# An antibody Fv against the peptidase domain of LcnC

The surface this Fv covers runs across helices, strands and loops, mixing hydrophobic patches with charged side chains and exposed backbone. It belongs to the C39 peptidase domain of LcnC, the lactococcin-A transport/processing ATP-binding protein of Lactococcus lactis subsp. lactis. All structures and outcomes here are computed predictions, not assay results.

Target sequence: QVDEMDCGCAALSMILKSYGTEKSLASLRLLAGTTIEGTSALGIKKAAEILEFSVQALRTDASLFEMKNAPYPFIAHVIKDQKYPHYYVITGANKNSVFIADPDPTIKMTKLSKEAFLSEWTGISLFL

Starting Fv: VH: EVTLKESGPALVKPTQTLTLTCTFSGFNSGLSVVNAGWIRQPPGKALEWLANIGYKNKKNYNPSLKNRLTISKDTSKNQVVLTMTNMDPVDTATYYCARAQGYTLYVWGQGTMVTVSS VL: DIQMTQSPSSLSASVGDRVTITCLASEDNEDGKAWYQQKPGKAPKLLIYAAVFLDSGVPSRFSGSGSGTDYTLTISSLQPEDFATYYCQQYRNGTLTFGGGTKVEIK

Backbone model:
Amino acid sequence: QVDEMDCGCAALSMILKSYGTEKSLASLRLLAGTTIEGTSALGIKKAAEILEFSVQALRTDASLFEMKNAPYPFIAHVIKDQKYPHYYVITGANKNSVFIADPDPTIKMTKLSKEAFLSEWTGISLFL
Amino acid sequence: EVTLKESGPALVKPTQTLTLTCTFSGFNSGLSVVNAGWIRQPPGKALEWLANIGYKNKKNYNPSLKNRLTISKDTSKNQVVLTMTNMDPVDTATYYCARAQGYTLYVWGQGTMVTVSS
Amino acid sequence: DIQMTQSPSSLSASVGDRVTITCLASEDNEDGKAWYQQKPGKAPKLLIYAAVFLDSGVPSRFSGSGSGTDYTLTISSLQPEDFATYYCQQYRNGTLTFGGGTKVEIK
Repeated sequence: QVDEMDCGCAALSMILKSYGTEKSLASLRLLAGTTIEGTSALGIKKAAEILEFSVQALRTDASLFEMKNAPYPFIAHVIKDQKYPHYYVITGANKNSVFIADPDPTIKMTKLSKEAFLSEWTGISLFL
Repeated sequence: EVTLKESGPALVKPTQTLTLTCTFSGFNSGLSVVNAGWIRQPPGKALEWLANIGYKNKKNYNPSLKNRLTISKDTSKNQVVLTMTNMDPVDTATYYCARAQGYTLYVWGQGTMVTVSS
Repeated sequence: DIQMTQSPSSLSASVGDRVTITCLASEDNEDGKAWYQQKPGKAPKLLIYAAVFLDSGVPSRFSGSGSGTDYTLTISSLQPEDFATYYCQQYRNGTLTFGGGTKVEIK
């Protein structure tokens, strides 16, 4: 279902579904301008805005996880192995870990240590 | 607030090895999670990325300089160290360290000028 | 790897002018594009990340755009404090490359 070129659209689909909106990945790829190179953070933002969501793109850091009212869920852009761009849906955190819904169907739901997540995180984050 | 400060010699003779140290301060997390890089800028010229080092000591080097560069972390001193061998007058530049996050260099040190001459 | 092709290498403009700086990238990855401002004698400062998003505290007169291999930085109404050299940057397979820089001079 999810391949590397539409992981951003899969992440968007997961968040939209949590708000009661369902759209096919094909529709989201069209709205986001997904190419063979994948989906950009701007593309995800534009797609969500076309679907009438208010979206804020920010460069964030670890202080986000210290907030009492942290804005879960949100989309986080990461670079796996310093080479492979990817998107996670961040669903929560505790003192040591970040909870992730990964659009990759082989991984799905998992947690990472905060250190591991922070090392992959570009800081680019989308909040709906 | 995280700050970075470069230190090292201001003058190096041709063929010598340059060692530069970047000291991080003002952070709560250990240096092990910090992604950092080195960039240089010859007087009046463009920025040139040299190397970065990140989580689990993952390292990347500018391919044109790879054989001359070594980057490392000393977490006990909150330092990132760059070594560049076989210095030449064309390597005269201001050397910056920077903190990286993913694709960007979002906090820079003030830079340290290194002159290579006999 | 070669640097991004950045143009122009310099320009002169009046306060209030709209200026545009362009970079030709080697890779179609919008999220890997950034713009930096460097004032004389100072370290560079991040302006724009992911090709289009302003970093915190950057004035709204700055904007970024582009897709594919063509990327632009625009200053909608040039101010005296915008005298600086501007650099684009791309990320490619764990490495960074900068454009050659654009020196903006204000008359």

Binder residues carry H: (heavy chain) or L: (light chain), and target residues have no prefix. Numbering is sequential along each chain. Each candidate is compared with the reference, the best design so far, and its replacements are carried forward only if it becomes the new reference.

## 1. H:Y103T/L:D31N

In the starting design, H:Y103 rests against H77, I79 and T122, while L:D31 hydrogen-bonds to H77, Y87 and the A41 backbone. Variant H:Y103T/L:D31N gives a predicted gain in affinity and becomes the reference.

The asparagine keeps those bonds, the threonine only grazes I79 and T122, and H:Q101 gains a hydrogen bond to R59. Removing a partly buried charge or relieving crowding may help, but neither replacement is tested alone.

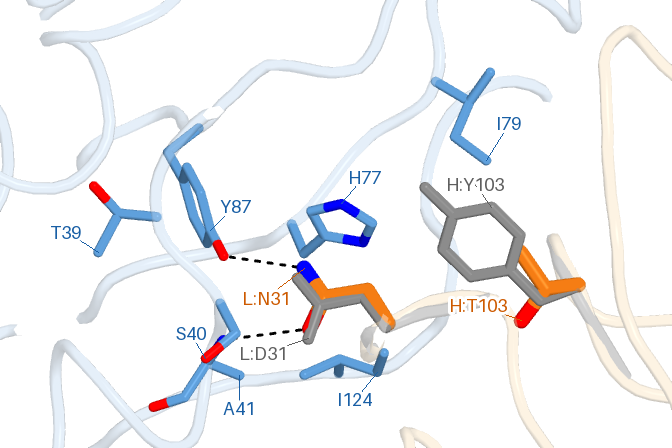
L:D31N and H:Y103T, with old side chains in gray, new ones in orange, and target residues including A41, H77, I79 and Y87 in blue. Throughout, dashed lines are the polar contacts of just the one model drawn; the description keeps to bonds found in a majority of the models.

## 2. H:Y106H

H:Y106, in CDR-H3, lies against R59. With H:Y106H, predicted binding stays about where it was, and the reference stands.

Histidine preserves the R59 contact, apparently serving as well as the larger ring. New CDR-H1 contacts with E66, E115 and L118 bring no evident advantage.

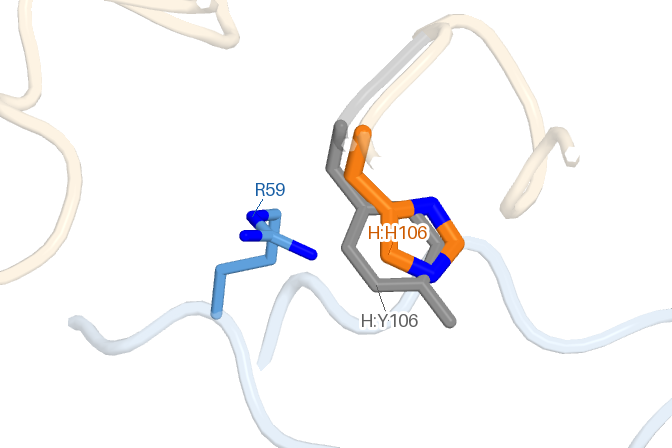
H:Y106H beside target R59.

## 3. L:A50W

L:A50, in CDR-L2, makes glancing contact with I124. With L:A50W applied, modelled binding is greatly reduced.

The complex has no reliable predicted arrangement, so new contacts cannot be assigned. An indole plausibly cannot fit where a methyl group sat.

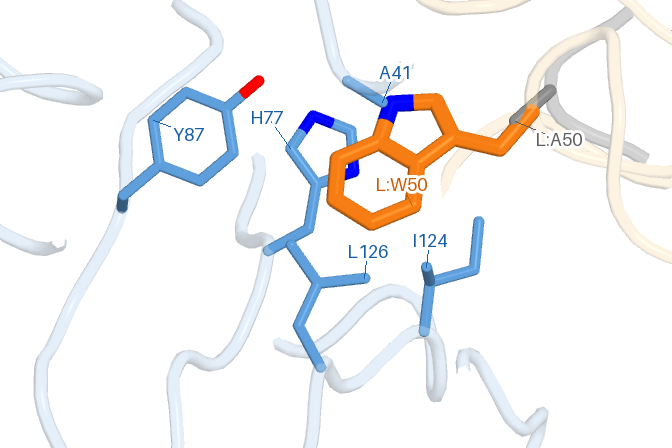
L:A50W with target A41, H77, Y87, I124 and L126.

## 4. L:D28Y/L:F53M

L:D28 touches E37, and L:F53 in CDR-L2 covers A41, L42, K45 and A57. Given L:D28Y/L:F53M, affinity is expected to decrease.

The tyrosine still meets E37. Methionine keeps A41 and A57 and reaches I124, but leaves L42 and K45. A flexible chain may cover this largely nonpolar patch less well than a flat ring, though either replacement could be responsible.

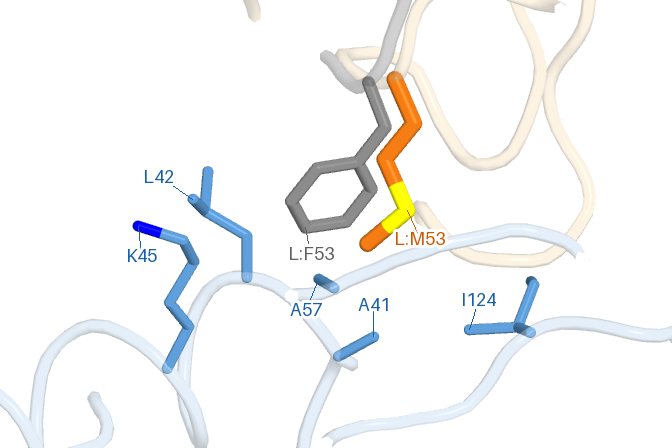
L:F53M among target A41, L42, K45, A57 and I124.

## 5. L:F53Y/L:N93G

L:F53Y/L:N93G alters the same phenylalanine along with L:N93, which brushes Q82 and K83 from CDR-L3. The verdict is that this candidate is predicted to bind far worse.

The tyrosine retains only A57, the glycine remains marginal, and H:N60 loses its hydrogen bond to Q82. The hydroxyl may be unwelcome in the patch, or glycine may loosen its loop.

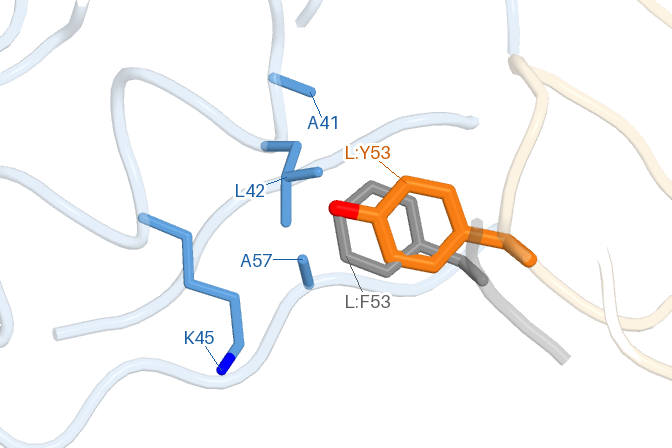
L:F53Y with target A41, L42, K45 and A57.

## 6. H:Y106W

H:Y106W enlarges the ring that leans on R59. The variant yields roughly equal predicted affinity and is not retained.

Tryptophan keeps R59 and adds D61 and G123. Meanwhile H:Q101 trades its hydrogen bonds with R59 and T60 for one to the W121 backbone, so gains and losses may cancel.

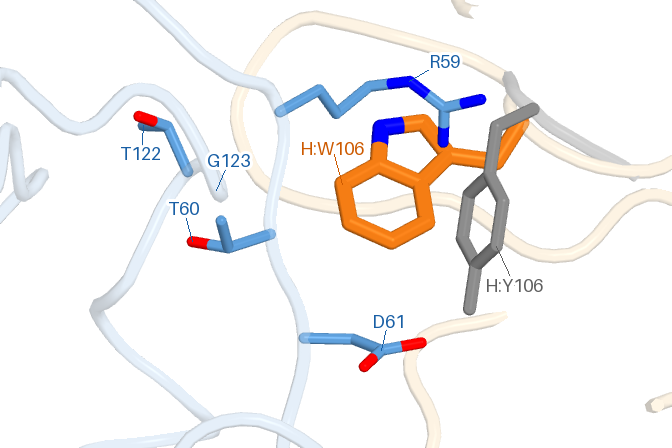
H:Y106W near target R59, D61 and G123.

## 7. H:Q101R

H:Q101, in CDR-H3, hydrogen-bonds to R59 and the T60 backbone while lying against T122 and G123. What H:Q101R does to predicted binding is lower it.

Arginine keeps T60 and T122 but brings a positive charge close to R59, which suggests repulsion. The H:Y106 contact with R59 also disappears.

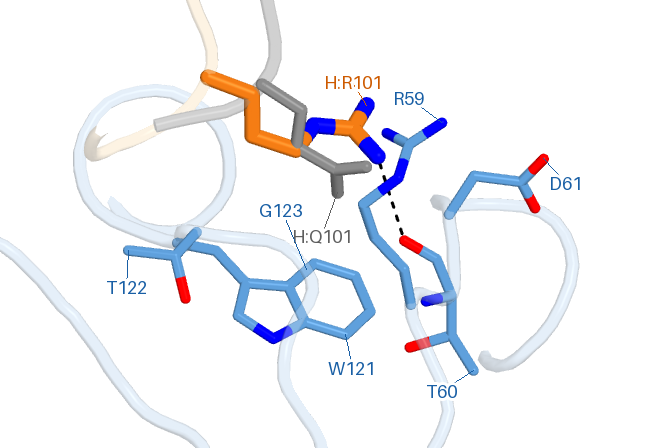
H:Q101R near target R59, T60, T122 and G123.

## 8. L:N93D

L:N93 only skims Q82 and K83. With L:N93D applied, computed binding is slightly enhanced, and this candidate becomes the reference.

Aspartate settles against K83. A negative charge beside the lysine, at almost no change in size, is the likely benefit.

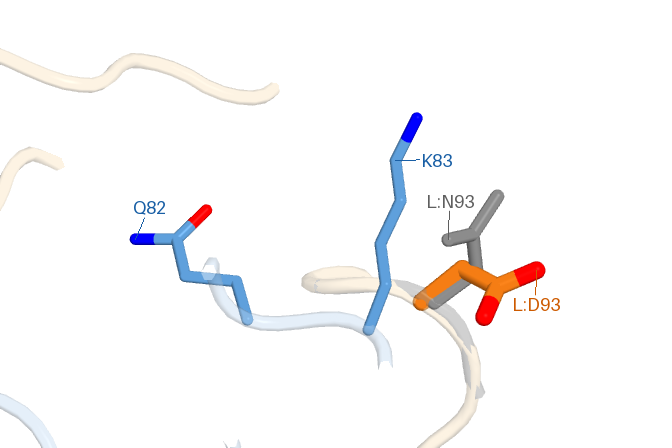
L:N93D beside target Q82 and K83.

## 9. H:Y55I

H:Y55, in CDR-H2, lies along a helix at E115, A116 and S119. In the case of H:Y55I, affinity is expected to hold about level, and tyrosine stays.

Isoleucine touches E115, L118 and S119, while other heavy-chain contacts come and go. This helical face seems to accept either an aromatic or a branched side chain.

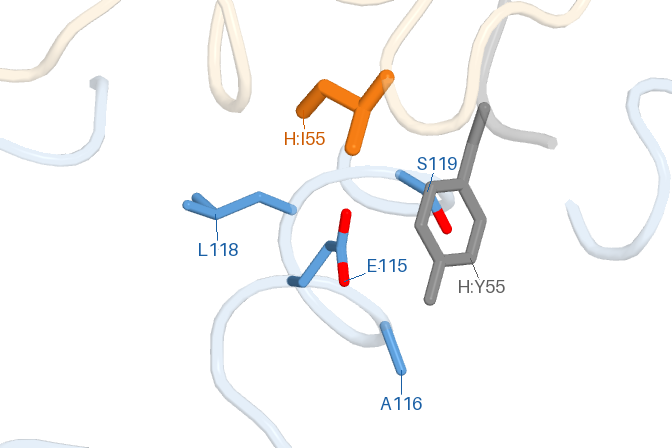
H:Y55I with target E115, A116, L118 and S119.

## 10. H:S29E/H:V33A/H:G102A/H:Y106L

In CDR-H1, H:S29 has no lasting contact and H:V33 touches E115. In CDR-H3, H:G102 grazes W121 and T122, and H:Y106 meets R59. The upshot of H:S29E/H:V33A/H:G102A/H:Y106L is slightly better predicted binding, and all four replacements enter the reference.

H:A102 now sits against T122, H:A33 and H:L106 keep their predecessors' partners, and H:E29 stays free. Elsewhere H:T103 closes on I79 and L:R92 pairs with E37, while the H:K58 salt bridge to D81 and the L:D93 contact with K83 lapse. A snugger CDR-H3 may contribute, but the credit cannot be divided.

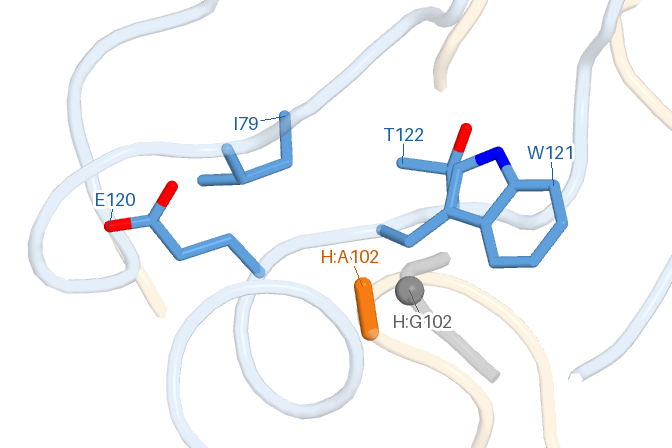
H:G102A with target I79, E120, W121 and T122.

## 11. L:E30R

L:E30, in CDR-L1, touches and hydrogen-bonds to S40. Variant L:E30R comes out near parity in predicted affinity and is set aside.

Arginine keeps the S40 bond and reaches L42, with gains and losses elsewhere. Since serine can partner either side chain, the sign of the charge seems to matter little.

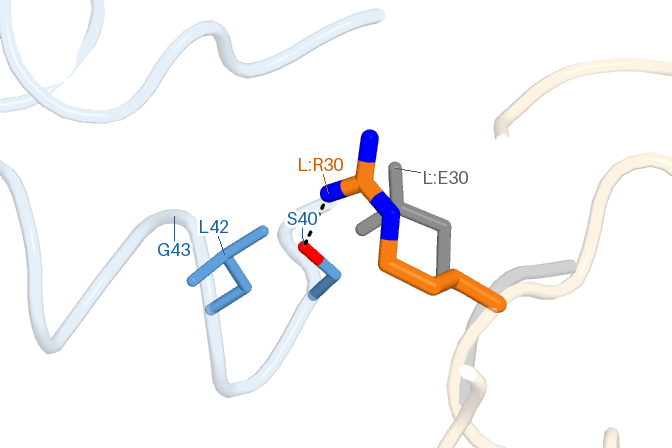
L:E30R beside target S40, L42 and G43.

## 12. L:R92Y

L:R92, in CDR-L3, forms a salt bridge with E37. With L:R92Y, predicted binding goes up slightly, making this the new reference.

Tyrosine finds no persistent partner on the target, but neighboring L:D93 regains K83. The contacts do not fully explain the gain; removing the adjacent positive charge may free the aspartate for the lysine.

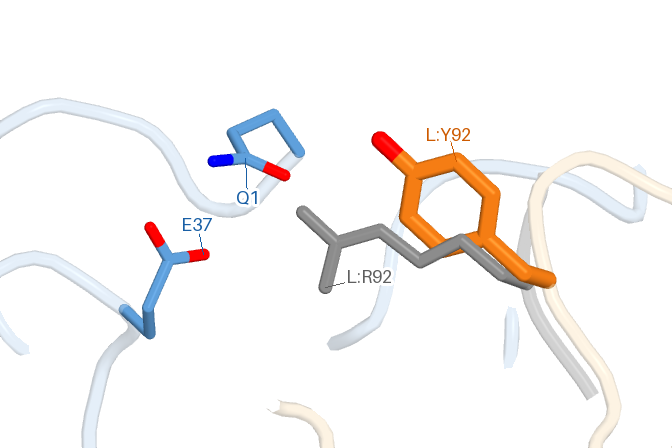
L:R92Y with target Q1 and E37.

## 13. L:G32M

L:G32, in CDR-L1, has no sustained contact with the target. With L:G32M in place, modelled binding is reduced.

Methionine reaches H77, I79 and P85, but hydrogen bonds from H:N35 to S119, H:K58 to Q82 and H:Q101 to R59 are lost. Added bulk here may shift the seating of the heavy chain.

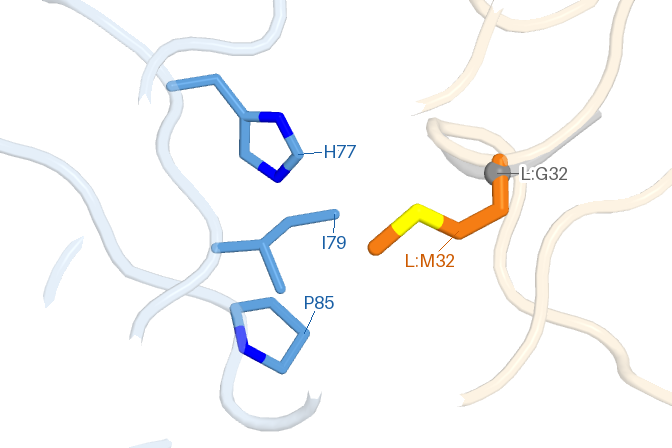
L:G32M with target H77, I79 and P85.

## 14. H:N28S/H:Q101L/H:L106D/L:E30R

H:N28 has no regular partner, H:Q101 bonds to R59 and T60, H:L106 rests on R59, and L:E30 touches S40. Under H:N28S/H:Q101L/H:L106D/L:E30R, affinity is expected to fall sharply.

H:S28 bonds to E66, H:D106 forms a salt bridge with R59, and L:R30 engages S40 and L42. However, H:L101 merely touches R59, and Q82 loses its bonds to the H:K58 and L:G94 backbones. These polar losses may outweigh the additions, though no single replacement can be blamed.

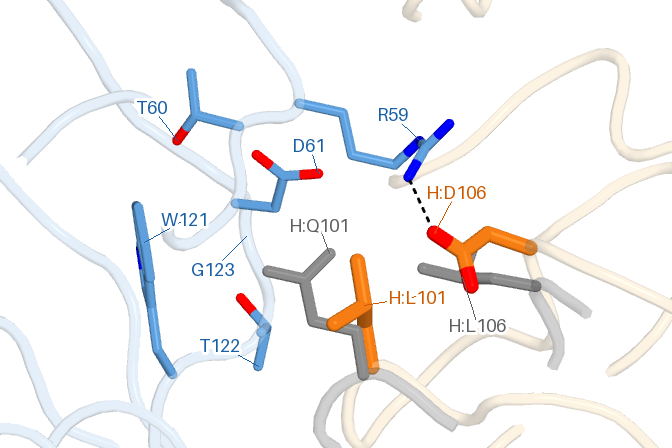
H:Q101L and H:L106D near target R59, T60, D61 and T122.

## 15. H:G54F/L:E30R

H:G54, in CDR-H2, just reaches Q82, and L:E30 lies against S40. For H:G54F/L:E30R, the prediction is weaker binding.

Phenylalanine presses on Q82 and arginine again meets S40 and L42, but heavy-chain contacts with E115 and S119 are lost. Because L:E30R alone is neutral on an earlier reference, suspicion falls on the new ring, which may lever the heavy chain away from the helix.

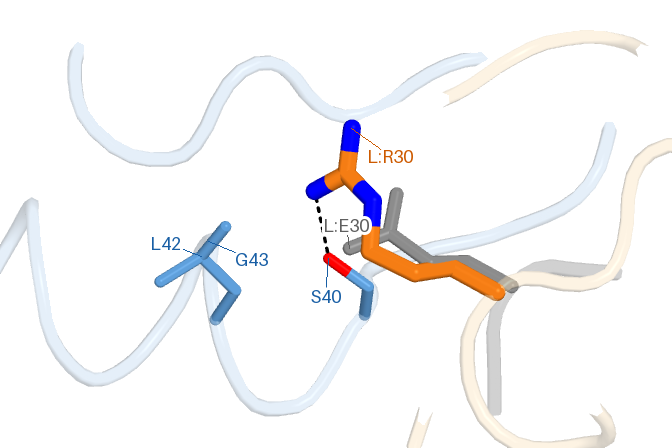
L:E30R with target S40, L42 and G43.

## 16. H:N60T/H:Q101T/L:E30M/L:D93W

H:N60 hydrogen-bonds to Q82, and H:Q101 to R59 and T60. L:E30 touches S40, and L:D93 forms a salt bridge with K83. Variant H:N60T/H:Q101T/L:E30M/L:D93W brings a large predicted loss of affinity.

H:T60 scarcely reaches Q82, and H:T101 keeps only T122. L:M30 touches S40 and L42, while L:W93 lies on K83 and Y84. The added nonpolar contact probably cannot repay the lost hydrogen bonds and charge pair, although the individual costs are unresolved.

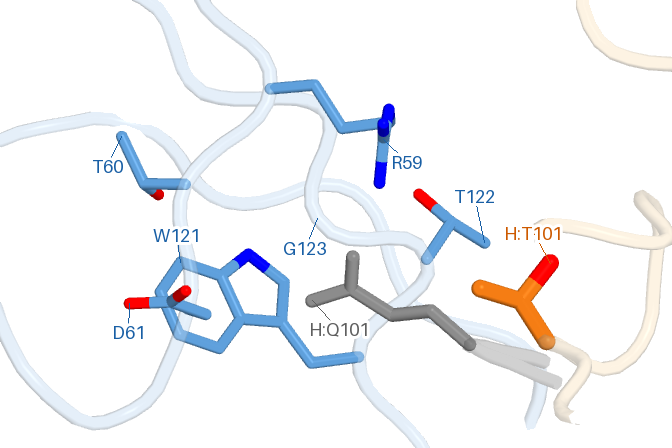
H:Q101T near target R59, T60 and T122.

## What the target favors

The best design is candidate 12, which carries H:S29E/H:V33A/H:G102A/H:Y103T/H:Y106L and L:D31N/L:R92Y/L:N93D. It is predicted to bind far better than the starting Fv, and its interface is modelled with confidence.

Final sequence: VH: EVTLKESGPALVKPTQTLTLTCTFSGFNEGLSAVNAGWIRQPPGKALEWLANIGYKNKKNYNPSLKNRLTISKDTSKNQVVLTMTNMDPVDTATYYCARAQATTLLVWGQGTMVTVSS VL: DIQMTQSPSSLSASVGDRVTITCLASEDNENGKAWYQQKPGKAPKLLIYAAVFLDSGVPSRFSGSGSGTDYTLTISSLQPEDFATYYCQQYYDGTLTFGGGTKVEIK

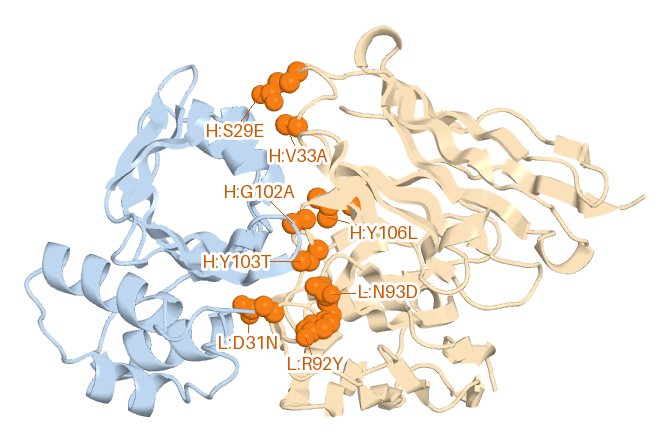
The final complex, with the target in pale blue, the binder in pale orange, and side chains that differ from the start as orange spheres.

The predictions favor polar groups of modest size, matched to specific partners. These include asparagine at L:31 for A41, H77 and Y87, aspartate at L:93 for K83, and hydrogen bonds around Q82 from H:K58, H:N60, L:Y91 and L:G94. R59 is held by L:D55, L:Y49 and H:Q101. Every candidate that replaces this glutamine is predicted to bind worse, although its bonds can rearrange without evident cost.

For the nonpolar surfaces, the predictions favor phenylalanine at L:53 over A41, L42 and A57, and compact alanine and threonine at H:102 and H:103 against T122 and I79. These preferences all rest on combined replacements. There is more latitude at H:55, H:106 and L:30, and the salt bridge from L:92 appears dispensable.

The models argue against bulk at L:50, L:32 and probably H:54, against positive charge at H:101, and against adding local contact at the expense of hydrogen bonds across the wider interface.